Interviewer: The target is an F-box only 36-like protein from Malacalcyonacea: MSYPGHILYEKTGQAPAPSKDFHQLLVGETEVTLRGWKVSVRKDQRLIPPSQRKVSWDDFDEDTRMQSEISRIFGEETLSQVHALICGDWLIRLPVDLIIRLCGYIELQDIARMAQVCRKLRDVCCSDKLWENIYRAHCDTVTDQMISLAAEVGWKKLFFTNKLQLQKEMRRRDRQKNNPSNSENLFITE

The starting design is a 66-residue minibinder: MSDYSKRELFKFYIIFSGDEDILKDVMEIVREEFGEPVENLEELEEFIDSLSDDELDELLEKLGLI

Folding the sequences together gives this model.
Amino acid sequence: MSYPGHILYEKTGQAPAPSKDFHQLLVGETEVTLRGWKVSVRKDQRLIPPSQRKVSWDDFDEDTRMQSEISRIFGEETLSQVHALICGDWLIRLPVDLIIRLCGYIELQDIARMAQVCRKLRDVCCSDKLWENIYRAHCDTVTDQMISLAAEVGWKKLFFTNKLQLQKEMRRRDRQKNNPSNSENLFITE
Amino acid sequence: MSDYSKRELFKFYIIFSGDEDILKDVMEIVREEFGEPVENLEELEEFIDSLSDDELDELLEKLGLI
């Protein structure tokens, strides 16, 4: 029997000047907690209880004040870590086909971040079904010949080959623009 | 979608491989052809950033990507 209420992430620290308050950030399994202690130079104020703010994982993205406090106290890198923890848990719970649909609306950088969260998300982000969806969303033409080629080499390789060869073609055209005496070249397109 | 550089696209291709053999094959080519003993993804990404455009094109051609 496992014990519930694990703390997944904890960070403590003093707020940046001019504040001398001490803070504790706790990411539990269902909520984010930010505690604060006022630091007093007067010895007779030893029993000030900590301030505490708790926000559920569901509500965290909408709590801009808590996010601003975490960023101010612990820095943007810490806030990004909290977002990654919370986002990864919700993404893991989604059906795979919904994750694939969502990936059609986000940048490759964001998909790469998802792939680093856990094994399930890495497997989805590397899956051929996801890369078919991305290819169809970002490339103009899918022919029956391309479908046959994708069955042989995979949609992922087809996508990246397409993008990399486009970069090579644009570089070739830039060189021809800077050297117009080559305007009679015959081009063999594939 | 953003306009990614050739180096960025190559790094994404490696990240999304999922196939350990592809990552292993890239690192083996780098060790054999460029003499660079990369041991992990981070070192491989740093090596990719260090390549000239011509060296990068050579690597991509050996991998069948261009």

How does it sit?

Designer: Its first helix lays Leu9, Phe12, Tyr13 and Phe16 around the target's Phe160. Ser2 and Tyr4 hydrogen-bond to target Glu107, while the fourth helix meets Leu164 and Arg171. Throughout, residues numbered above 100 belong to the target. All structures and outcomes here are predictions, and real binding may differ.

Interviewer: What happens with Phe12 to Ile, Ile15 to Met and Asp57 to Glu?

Designer: A large predicted loss. Ile12 loses the ring's contact with Ala112, although Met15 reaches Arg113 and Glu57 keeps the salt bridge to Arg171. The smaller, branched isoleucine may fill this surface poorly, but the replacements' effects cannot be separated.

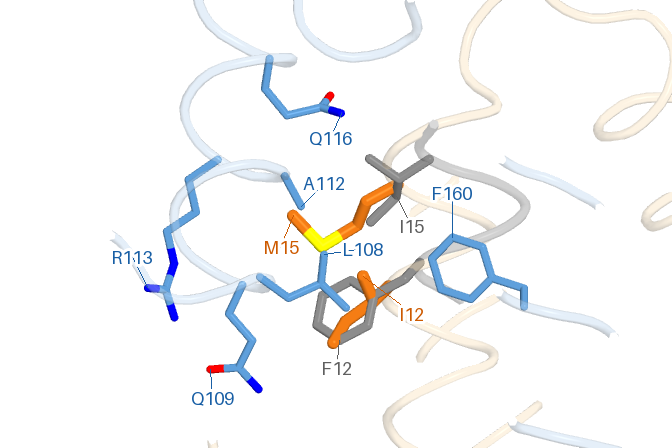
Phe12 to Ile and Ile15 to Met near Ala112 and Phe160, with old side chains gray, new ones orange and target residues blue. Each close-up shows one of several predicted models, with close polar atoms joined by dashes; the text goes by what most predictions agree on, which may be fewer bonds.

Interviewer: And Met1 to Lys, Phe12 to Leu and Ser17 to Ala?

Designer: This mutant is predicted to diminish binding. Lys1 leaves Leu108, His138 and Phe159, Leu12 loses Gln109 and Ala112, and residue 17's backbone hydrogen bond to Lys156 disappears. Thinner packing is a plausible cause.

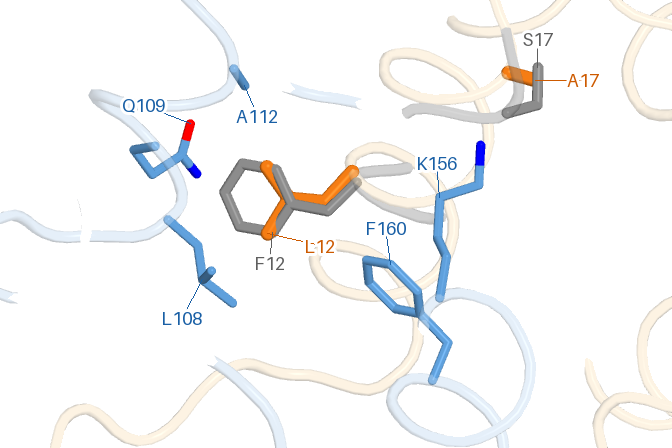
Phe12 to Leu and Ser17 to Ala near target Leu108, Lys156 and Phe160.

Interviewer: What about Asp3 to Asn, Lys6 to Met and Asp57 to Glu?

Designer: A predicted gain, making this the current lead. In the first helix, Lys6 sits near the similarly charged Arg171; methionine removes that likely repulsion and lies against Leu164, Gln167 and Lys168. The longer Glu57 also reaches Lys168, while Asn3 makes no lasting contact. The credit belongs to the combination.

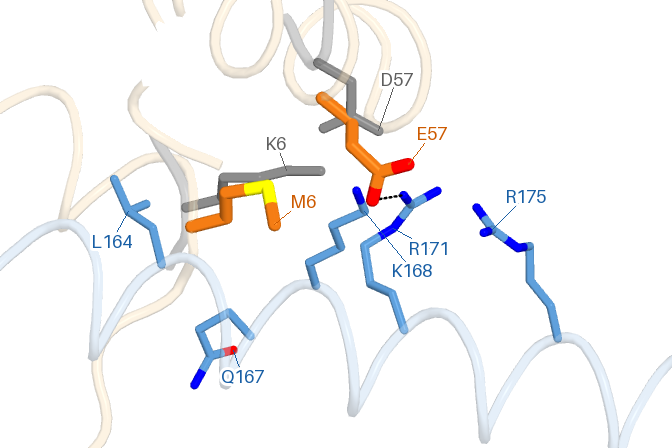
Lys6 to Met and Asp57 to Glu near target Leu164, Lys168 and Arg171.

Interviewer: From there, Phe12 to Arg and Asp53 to Tyr?

Designer: The predicted loss is large, and the binder cannot be placed reliably. Asp53 only grazes Arg171, so I suspect the charge introduced where Phe12 meets the nonpolar Leu108 and Phe160.

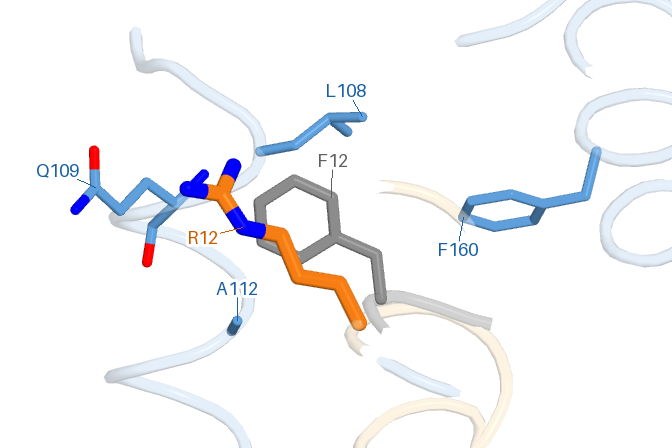
Phe12 to Arg, overlaid on the earlier pose, near target Leu108 and Phe160.

Interviewer: Met1 to Asn, Phe12 to Trp and Tyr13 to Lys?

Designer: These are predicted to diminish binding sharply, leaving no dependable arrangement. Tryptophan may be too bulky for Phe12's place, and Lys13 removes a ring from beside Phe160.

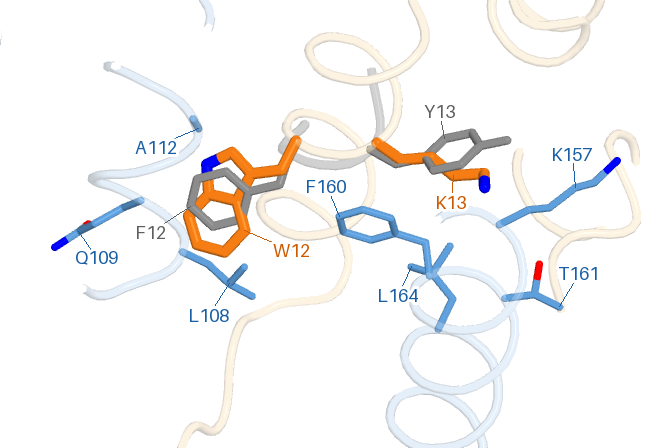
Phe12 to Trp and Tyr13 to Lys near target Leu108, Lys157 and Phe160.

Interviewer: How about Met1 to Lys, Ser2 to Lys and Phe16 to Met?

Designer: Essentially no predicted change, so the current lead stays. Met16 keeps Ile111, Ala112, Cys125 and Trp131, suggesting that a flexible hydrophobic chain can serve in this pocket. Ser2's hydrogen bonds to Glu107 and much of Met1's packing vanish without evident net cost.

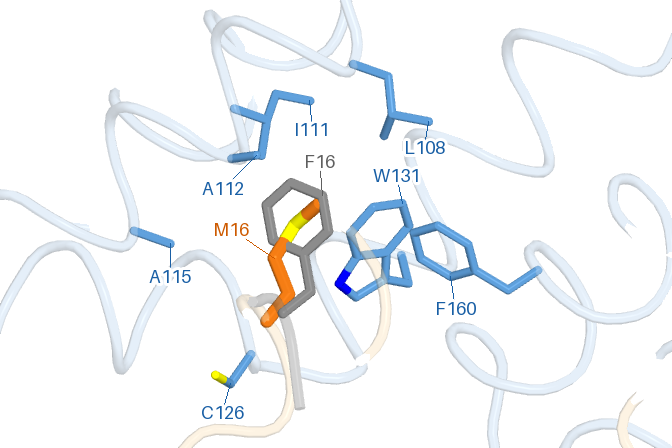
Phe16 to Met among target Ile111, Ala112 and Trp131.

Interviewer: Leu9 to Tyr with Phe16 to Gln?

Designer: A large predicted loss, with the binder's position uncertain. Glutamine offers a polar amide to a hydrophobic pocket, and tyrosine may crowd Leu9's place against Phe160, Lys163 and Leu164. Either could be responsible.

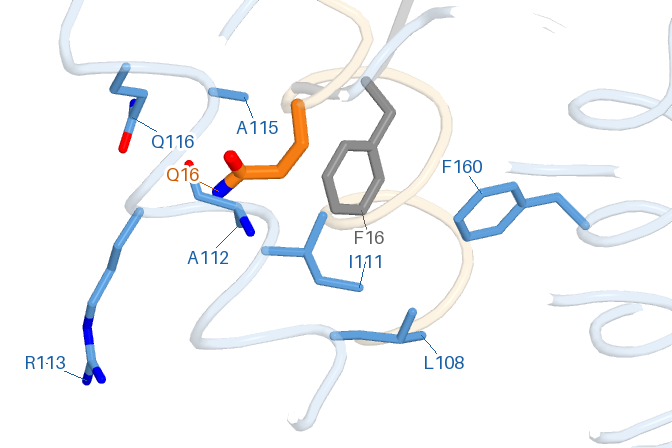
Phe16 to Gln, overlaid on the earlier pose, near target Ile111, Ala112 and Phe160.

Interviewer: What do Gly18 to Glu and Asp19 to Glu do?

Designer: They are predicted to boost binding, and both join the current lead. In the loop after the first helix, Asp19 only brushes Arg122, whereas Glu19 forms a salt bridge with Arg119. Glu18 gives up glycine's backbone hydrogen bond to Arg122. Added negative charge and reach probably suit this basic patch.

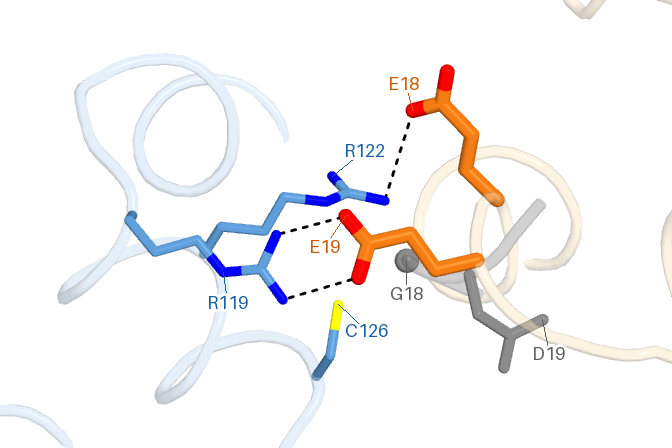
Gly18 to Glu and Asp19 to Glu near target Arg119 and Arg122.

Interviewer: Phe16 to Tyr and Asp54 to Arg?

Designer: That brings a large predicted loss. Tyr16 hydrogen-bonds to the backbone of Leu108 and Ala112 but loses Cys125; burying its hydroxyl may cost more than those bonds repay. The charge reversal in the fourth helix also removes Asp54's salt bridge to Arg171.

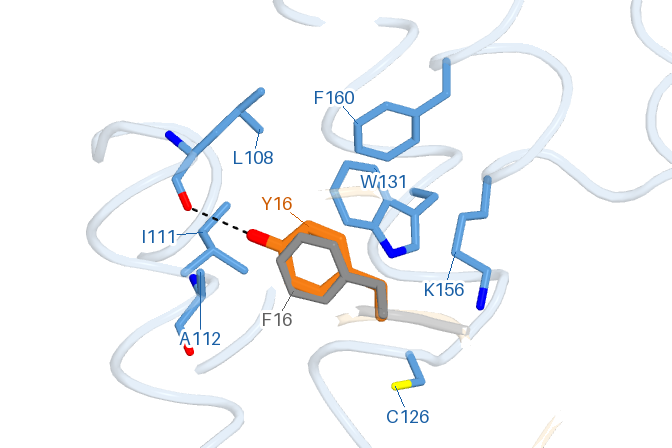
Phe16 to Tyr among target Leu108, Ala112 and Trp131.

Interviewer: Ile15 to Met, Phe16 to Leu and Glu19 to Asp?

Designer: Predicted binding holds level, and none is kept. Leu16 loses Ile111 but still meets Cys125, Trp131 and Phe160. Met15 reaches Arg113 and Gln116, and Asp19 pairs with both Arg119 and Arg122, yet these additions bring no net benefit.

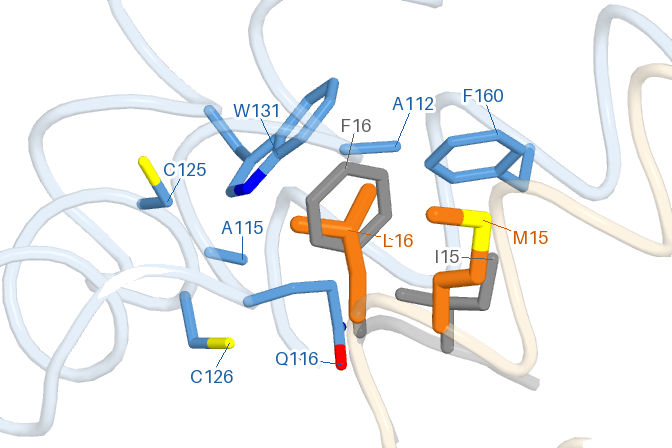
Ile15 to Met and Phe16 to Leu near target Gln116, Cys125 and Trp131.

Interviewer: And Phe16 to Leu with Glu20 to Asp and Leu56 to Val?

Designer: No appreciable predicted change. Leucine again occupies the pocket, the shorter Asp20 drops the loop's salt bridge to Lys156, and residue 56 stays off the interface. That bridge seems dispensable here.

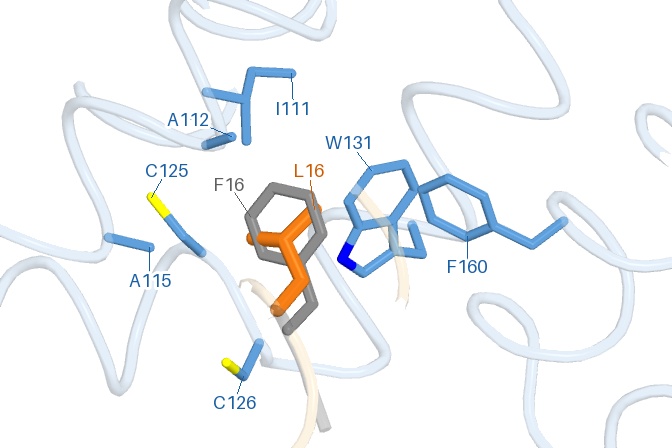
Phe16 to Leu among target Cys125, Trp131 and Phe160.

Interviewer: Glu19 to Asp and Leu60 to Val?

Designer: The prediction is about the same. Asp19 bridges Arg119 and Arg122, while the smaller Val60 in the fourth helix nearly loses Leu164. Either acid appears workable at 19, so length alone may not explain the earlier gain.

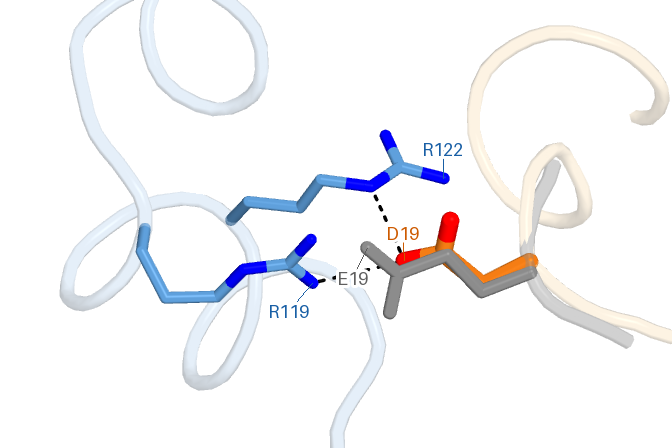
Glu19 to Asp beside target Arg119 and Arg122.

Interviewer: What about just Phe16 to Leu and Glu20 to Asp?

Designer: Predicted binding is again unchanged, and the current lead stands. Leu16 keeps Cys125, Trp131 and Phe160 while losing Ile111 and Ala112. Here Asp20 retains the Lys156 bridge, so the outcome is similar with or without it.

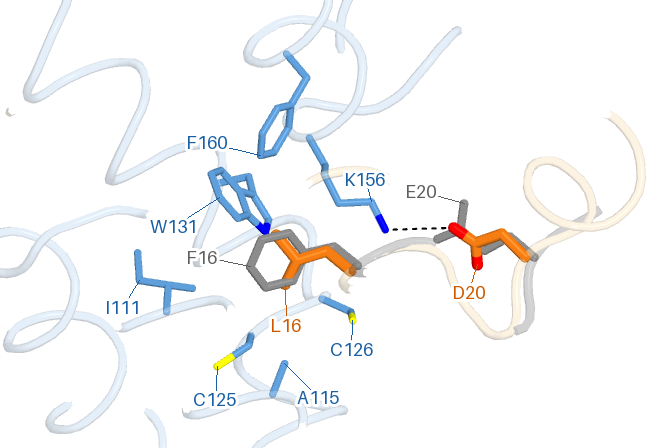
Phe16 to Leu and Glu20 to Asp near target Trp131, Lys156 and Phe160.

Interviewer: Leu9 to Tyr, Phe10 to Tyr and Leu60 to Val?

Designer: This mutant is predicted to diminish binding greatly, and no trustworthy placement emerges. Val60 is tolerated elsewhere and Phe10 only skims Leu164, so crowding at 9 is my main suspicion, though Tyr10 could contribute.

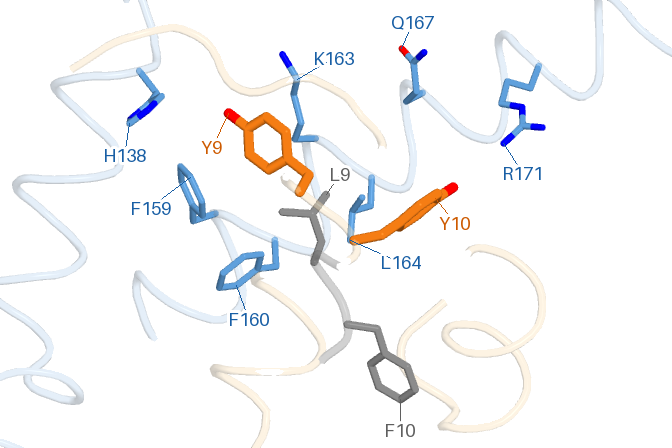
Leu9 to Tyr and Phe10 to Tyr near target Phe160, Lys163 and Leu164.

Interviewer: Tyr13 to His, Glu20 to Asp and Glu57 to Met?

Designer: A large predicted loss follows. His13 keeps Phe160, but both it and Asp20 lose Lys156. Met57 rests against Lys168 and cannot form the Arg171 salt bridge, which Asp53 takes up. Weakened packing and charge pairing may add up.

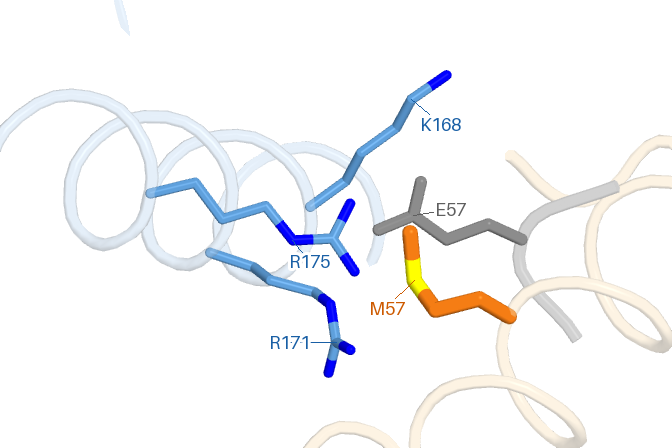
Glu57 to Met near target Lys168, Arg171 and Arg175.

Interviewer: Tyr4 to His and Phe16 to Arg?

Designer: They are predicted to diminish binding severely, with no reliable binding geometry. Arginine would probably bury a charge beside Trp131 and Phe160, and histidine may not reproduce Tyr4's hydrogen bonds to Glu107 and Leu108.

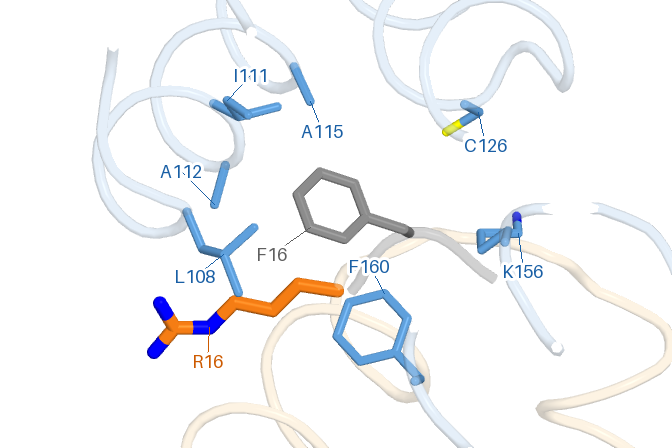
Phe16 to Arg, overlaid on the earlier pose, near target Ile111, Lys156 and Phe160.

Interviewer: Ser2 to Asn and Ser5 to Thr?

Designer: Neither a predicted gain nor a loss. In the opening loop, Asn2 keeps the backbone hydrogen bond to Glu107 and trades the side-chain one for packing. Thr5, like serine, hardly meets Gln167.

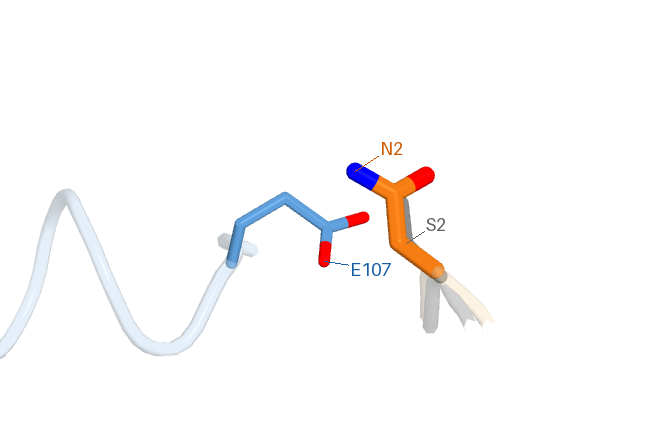
Ser2 to Asn beside target Glu107.

Interviewer: Which design comes out best?

Designer: The one combining Asp3 to Asn, Lys6 to Met, Gly18 to Glu, Asp19 to Glu and Asp57 to Glu. It shows a large predicted gain over the start, with a confidently modelled interface: MSNYSMRELFKFYIIFSEEEDILKDVMEIVREEFGEPVENLEELEEFIDSLSDDELEELLEKLGLI

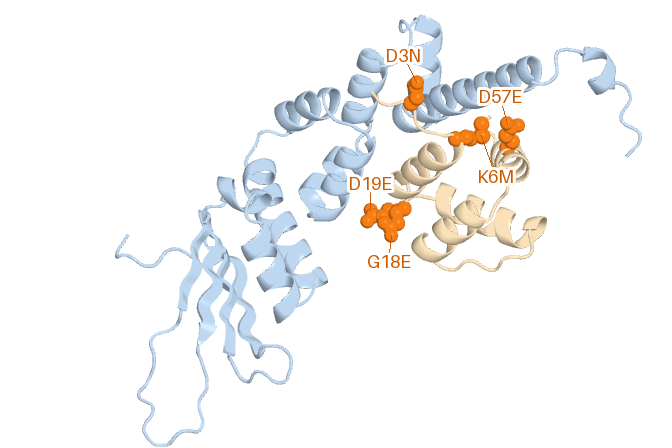
The final complex, with the target pale blue, the binder pale orange and side chains differing from the start as orange spheres.

Interviewer: So what does this target want from a binder?

Designer: The predictions favor a hydrophobic helix face around target Phe160, carrying Leu9, Phe12 and Tyr13. Every mutant altering these fares worse, though always alongside other replacements. Position 16 accepts phenylalanine, leucine or methionine, and uncharged methionine appears to suit position 6.

Around that core, they favor acids: in the loop at 18 to 20, near Arg119, Arg122 and Lys156, and at 54 and 57, facing Arg171. Tyr4's hydrogen bonds seem worth preserving, while positions 2 and 5 look permissive. They argue against polar or charged groups at 16, resizing 9 or 12, and positive charge beside Arg171.